User: The target is biofilm protein TabA from Ruminobacter.

Target sequence: MYCGNFNDLPEKEHDTPLVKYIREAVALNASGRVELKKGLVYANFDTSRTELTANRKFEYHKDFLDVHVILTGCETIGFTPKKFQENSGIKHTFDSEKDLGFIEEELPACYVTLHPGDFAIFLPEELHKPLCAVNEQPIEIKKIVLKVHKDFYAHCLSLSV

Starting minibinder: GEYYSLPLVESEDGEYSLVFIKDDKAYPLFIADEKFLKNVQDGENLSPEDRKVVREKLKENPDVVEFLFEKYPDEDTSGIREILEEQ

Modelled complex:
């Protein structure tokens, strides 16, 4: 897991391919799903409501990394410092058509709170619990979820910290 | 710092737009479906220097330009052609 703000990055990170795609998505400010690089990079433009943390589940992906970019409002995202392993005995589901798995039990979590311009990166198989309410107060937020295919993300992260 | 790109973006409906990005602003050169782009600038407001950057990027991506000319009517893509023909 990595956090940053797309308006306040170290100078050497300004030119990474991942930051390029973040900036493109933010500037486009589209609706729905947009392909930025066919089959490899796409962005979902979401208007969502945060929920009490107790109502959120950890999720994970196998084929794509996530970049969660906050545009309006604020969002707490839960994450674990431990890698998820499917044969660990932890109850989970996975939908291969959506590249989306859920953890069906409670796990210890760390939390990061994101404000407009902030982003967080979750690699494939990193557990994250998005859309948690800040101060237990659900609100409507606008965010981008940028997806980068695992076969391309090494290129996108070539200058990351 | 200054950031320039010229992505060819595809919507869920399979329509295309060619958009010049300068920093945090989008300047459409061609939009097939305006509904999915909410925060666009007017492409006619590009400076002469920015138009030169756009022209160079168009020349670097002739397959993208040819694709758009083949897929869409000439009247819809004329702005791209005009930039390419500038000196």
């Amino acid at each position: 897991m990595y956090c940053g703000n797309f308006n306040d990055l170290p100078e050497k990170e300004h030119d990474t391919p991942l930051v390029k795609y973040i900036r493109e998505a933010v500037a486009l400010n589209a609706s729905g799903r947009v392909e930025l690089k066919k089959g490899l990079v796409y962005a979902n433009f979401d208007t969502s409501r945060t929920e009490l943390t107790a109502n959120r589940k950890f999720e994970y992906h196998k084929d794509f990394l996530d970049v969660h970019v906050i545009l309006t409002g604020c969002e707490t995202i839960g994450f674990t410092p431990k890698k998820f392993q499917e044969n660990s005995g932890i109850k989970h589901t996975f939908d291969s058509e959506k590249d989306l798995g859920f953890i069906e039990e409670e796990l210890p979590a760390c939390y990061v709170t994101l404000h407009p311009g902030d982003f967080a990166i979750f690699l494939p198989e990193e557990l994250h619990k998005p859309l948690c309410a800040v101060n237990e107060q659900p609100i409507e937020i606008k965010k981008i979820v940028l997806k980068v295919h695992k076969d391309f993300y090494a290129h996108c992260l070539s200058l990351s910290v | 710092g200054e950031y320039y790109s010229l992505p060819l973006v595809e919507s869920e409906d399979g329509e295309y737009s060619l958009v010049f990005i300068k920093d945090d602003k989008a300047y459409p050169l061609f939009i097939a479906d305006e509904k999915f782009l909410k925060n666009v600038q007017d492409g006619e407001n590009l400076s002469p220097e920015d138009r030169k950057v756009v022209r160079e990027k168009l020349k670097e991506n002739p397959d993208v330009v040819e694709f758009l000319f083949e897929k869409y009517p000439d009247e819809d893509t004329s702005g791209i052609r005009e930039i390419l023909e500038e000196q």

Advisor: All structures and effects on binding here are computed predictions, not measurements.

User: Tell me what V9W+K35E in the binder does to affinity for TabA.

Advisor: It lowers predicted affinity sharply. Val9, on the binder's first strand, rests against the target's Leu28 and Val34, while loop residue Lys35 only grazes target Ser31. The mutant has no reliable docked position. Tryptophan may be too bulky here, but the charge reversal could also contribute.

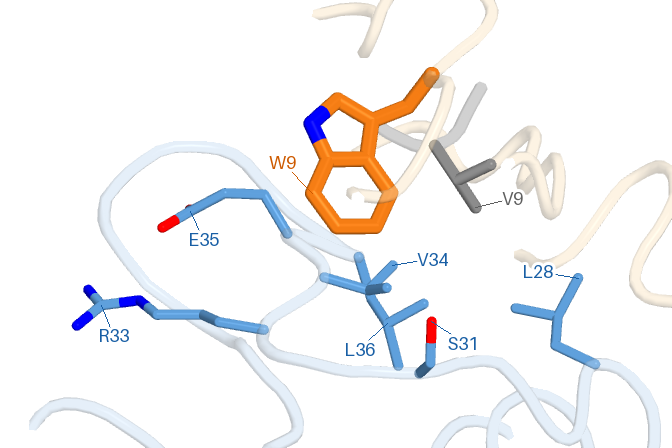
V9W overlaid on the earlier pose, with the old side chain gray, the new one orange and target residues including Leu28 and Val34 blue. Dashes in these pictures mark polar contacts in a single prediction; some don't hold up in repeat predictions, and the text doesn't count them.

User: Is binding worse or better with L8H+E10F?

Advisor: Far worse, as modelled. Binder Glu10 makes a backbone hydrogen bond with target Glu35 and a salt bridge with target Lys38, whereas Leu8 hardly reaches TabA. Phenylalanine cannot keep that salt bridge, but the mutant's placement is too uncertain to establish a cause.

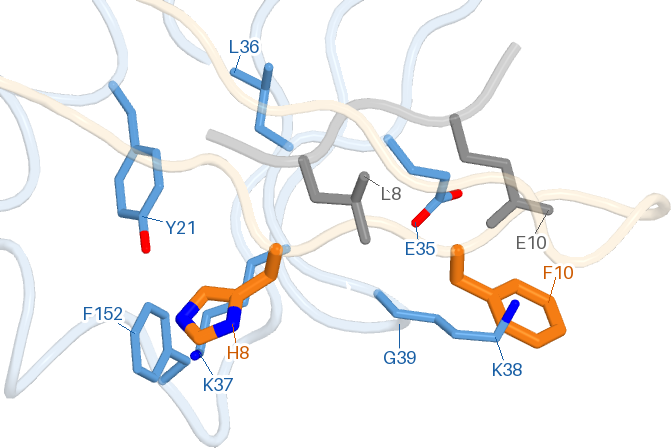
L8H+E10F overlaid on the earlier pose, near target Glu35, Leu36 and Lys38.

User: Does E10K+D23I retain, exceed or fall short of the running best's binding?

Advisor: It is predicted to fall far short, with no dependable binding arrangement. Lysine at binder position 10 would face target Lys38, plausibly turning attraction into repulsion. The binder's Asp23, in a loop, only brushes target Ala27 beforehand.

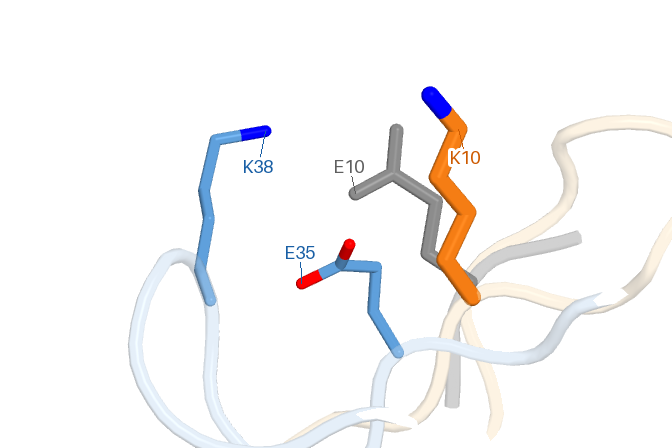
E10K overlaid on the earlier pose, beside target Glu35 and Lys38.

User: How does V9M+E12Q alter the interaction?

Advisor: The predicted interaction is greatly diminished. Compact Val9 becomes longer and more flexible, and the binder's Glu12, which hydrogen-bonds to the backbone of target Arg33, loses its charge. No convincing complex emerges, and either mutation could be responsible.

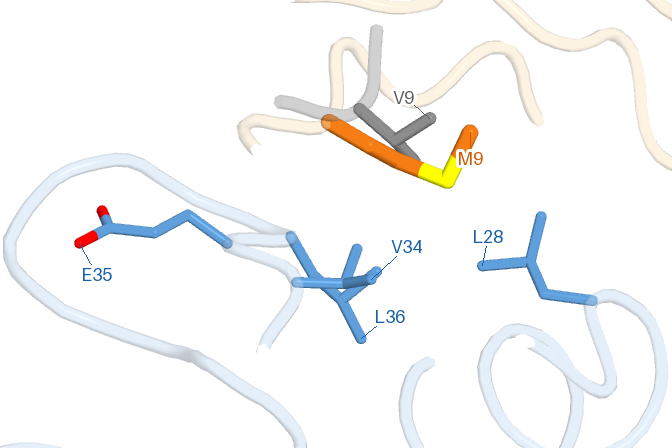
V9M beside target Leu28, Val34 and Leu36.

User: Classify K25R+A26Q as affinity-enhancing, affinity-reducing or neutral.

Advisor: Strongly affinity-reducing, by prediction. Both original residues sit on the binder's third strand and just reach target Ala27, with Ala26 also skimming target Leu28. Such faint contacts don't explain why the mutant cannot be reliably placed.

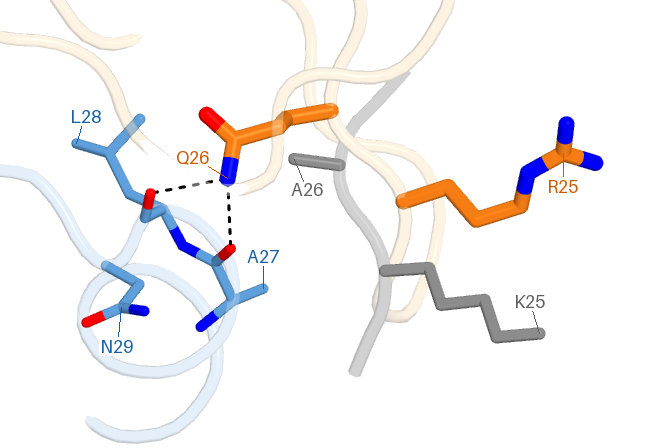
K25R+A26Q near target Ala27, Leu28 and Asn29.

User: Is E10I+F36W an improvement over the running best?

Advisor: Yes, a large predicted improvement, and both mutations carry forward. Binder Ile10 gives up the salt bridge but keeps the backbone bond and lies against target Glu35 and Lys38, probably using their nonpolar side-chain stems. In the binder's loop, Trp36 keeps phenylalanine's contact with target Val34, reaches Ala30 and forms a backbone hydrogen bond with Ser31. Neither mutation can be credited alone.

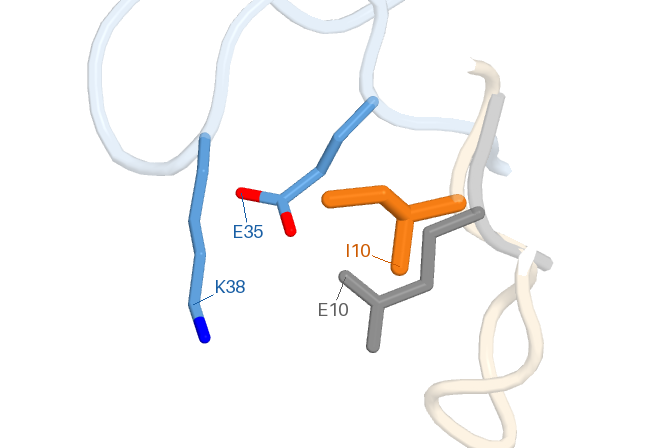
E10I beside target Glu35 and Lys38.

User: What does Y16F+N39Q do to affinity?

Advisor: It lowers computed affinity. Removing the hydroxyl from Tyr16, on the binder's second strand, ends a faint contact with target Lys38. Lengthening loop residue Asn39 loosens its fit against target Asn29. Either loss may matter.

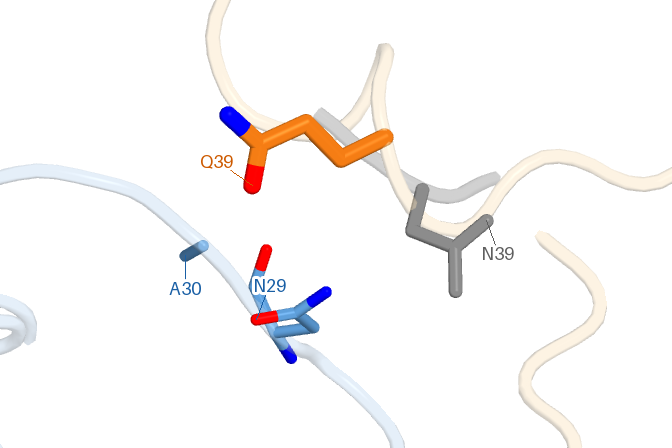
N39Q near target Asn29 and Ala30.

User: Is binding worse or better with P7L+N39D?

Advisor: Better in the prediction, so this becomes the running best. Leu7, on the binder's first strand, keeps proline's contact with target Glu24 and adds Leu36, while binder Asp39 lets go of target Asn29. Leucine's hydrophobic reach and greater suitability for strands may explain the gain, though the two mutations aren't separated.

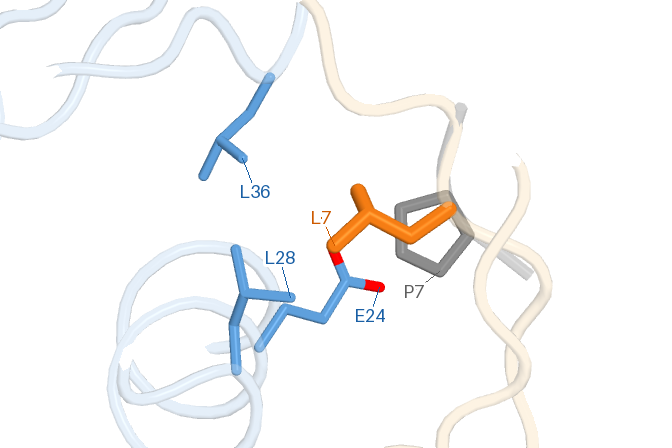
P7L beside target Glu24, Leu28 and Leu36.

User: Does I10K+W36D retain, exceed or fall short of the running best's binding?

Advisor: It falls short, as modelled. Both binder positions keep their backbone bonds, but Lys10 loses contact with target Lys38, and Asp36 loses tryptophan's contacts with target Leu28, Ala30 and Val34. A small charged group probably suits that nonpolar patch poorly.

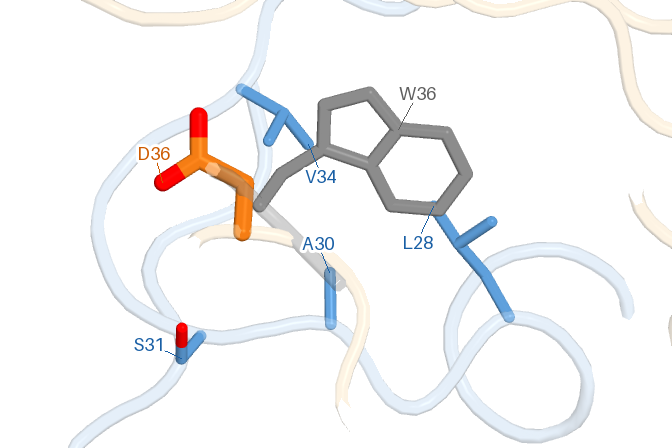
W36D near target Leu28, Ala30, Ser31 and Val34.

User: State how I10Y+K38H alters the interaction.

Advisor: The computed interaction is diminished. Tyr10 keeps isoleucine's partners. The binder's own Lys38, in a loop, hydrogen-bonds to target Asn29 and also touches Ala30 and Ser31; histidine merely leans on Asn29. That loss may matter, although tyrosine could also fit less well.

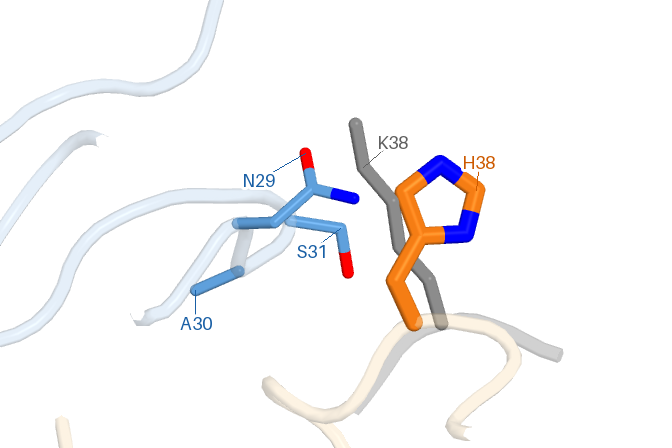
K38H beside target Asn29, Ala30 and Ser31.

User: Is I10W+D24T affinity-enhancing, affinity-reducing or neutral?

Advisor: Markedly affinity-reducing in the prediction, with no trustworthy docking. Binder loop residue Asp24 scarcely meets target Ala27, so the likelier cause is tryptophan's bulk where Ile10 fits against target Glu35 and Lys38.

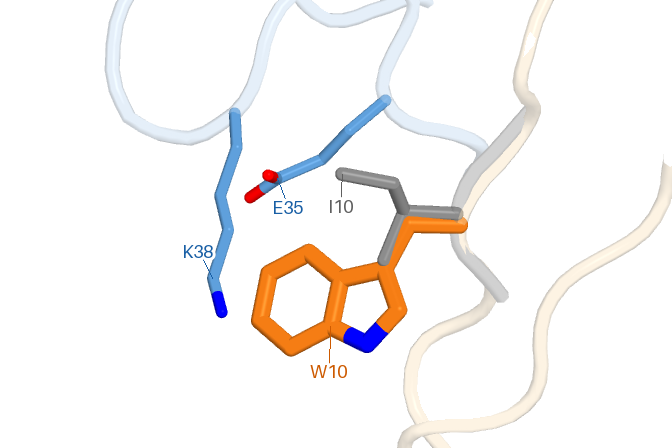
I10W beside target Glu35 and Lys38.

User: Is V9K+K38E an improvement over the running best?

Advisor: No, it's a large predicted step backward, and the binder's placement becomes uncertain. Lys9 would put a charge against the target's hydrophobic Leu28 and Val34, which is usually costly. Glu38 may also disturb the loop's contacts around target Asn29.

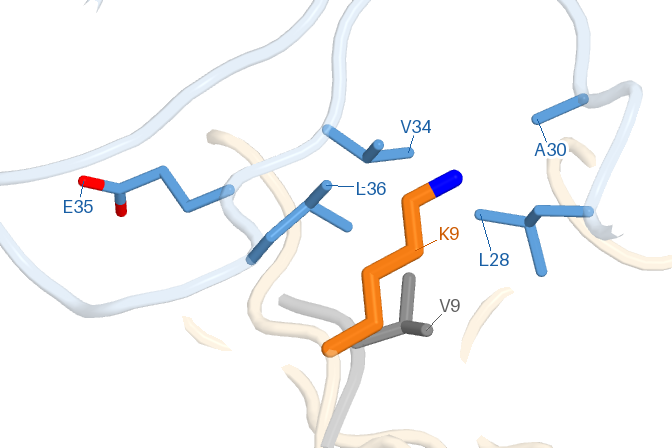
V9K overlaid on the earlier pose, near target Leu28 and Val34.

User: Tell me what I10E+W36F does to affinity.

Advisor: It lowers expected affinity steeply. Restoring these starting residues puts binder Glu10 near the like-charged target Glu35, while Phe36 retains only Ala30 of tryptophan's target partners. Repulsion and reduced hydrophobic coverage are both plausible causes.

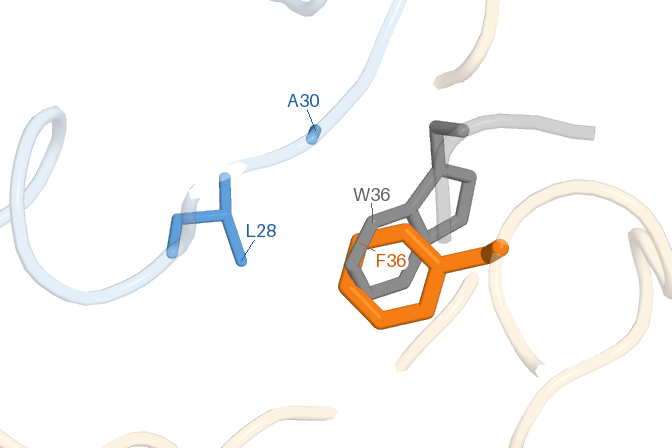
W36F near target Leu28 and Ala30, with the old binder overlaid on the new pose.

User: Is binding worse or better with I10M+K35H?

Advisor: Much worse, by prediction. Met10 stays with target Glu35 but loses target Lys38, while His35 grazes target Ser31 as lysine does. Elsewhere, binder Tyr3, Leu7 and Trp36 lose contact with target Arg23, Leu36 and Leu28, respectively. Flexible methionine may seat the strand less firmly than branched isoleucine.

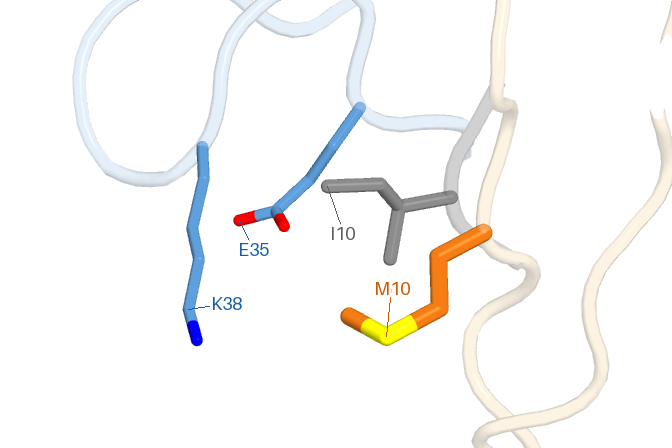
I10M beside target Glu35 and Lys38.

User: Does K38N+G43P retain, exceed or fall short of the running best's binding?

Advisor: It is predicted to exceed it, and both mutations are kept. Binder Asn38 hydrogen-bonds to the backbone of target Asn29 and still touches Ala30, though it lacks lysine's contact with Ser31. Position 43 has no lasting target contact before or after, but proline might stiffen its loop. Either could supply the gain.

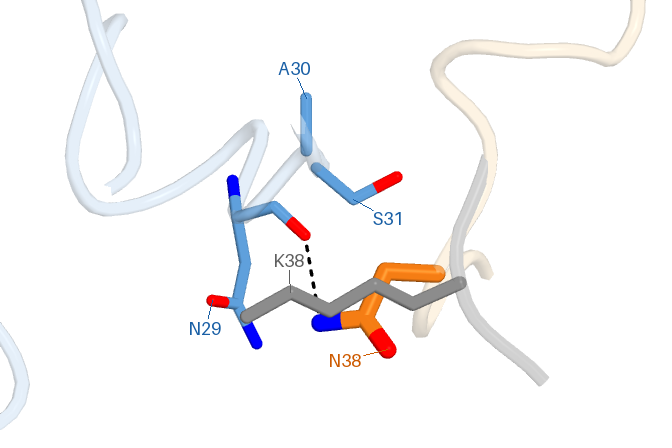
K38N beside target Asn29, Ala30 and Ser31.

User: Which design is best overall?

Advisor: That last mutant, which carries P7L+E10I+F36W+K38N+N39D+G43P. It has a confidently modelled interface and is predicted to bind far better than the start.

Its sequence: GEYYSLLLVISEDGEYSLVFIKDDKAYPLFIADEKWLNDVQDPENLSPEDRKVVREKLKENPDVVEFLFEKYPDEDTSGIREILEEQ

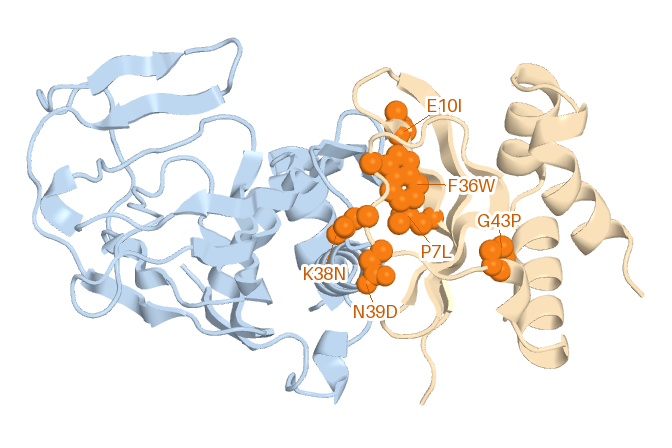
The final complex, with the target pale blue, the binder pale orange and side chains that differ from the start as orange spheres.

User: What does TabA want from a binder?

Advisor: The predictions favor nonpolar side chains covering the target's Leu28, Ala30, Val34 and Leu36, alongside backbone hydrogen bonds to its Glu35 and Ser31. On the binder's first strand, that means aliphatic Leu7, compact Val9 and branched Ile10, supported by Val19, Ile21 and Ala26 on other strands. In the loop, they favor a large aromatic, Trp36, and a short polar residue, Asn38. Binder Tyr3 and Ser5 supply hydrogen bonds to target Glu24.

They disfavor larger or charged residues at position 9; charged, aromatic or flexible ones at 10; and smaller ones at 36. Because every mutant changes two residues, these single-position preferences remain inferences.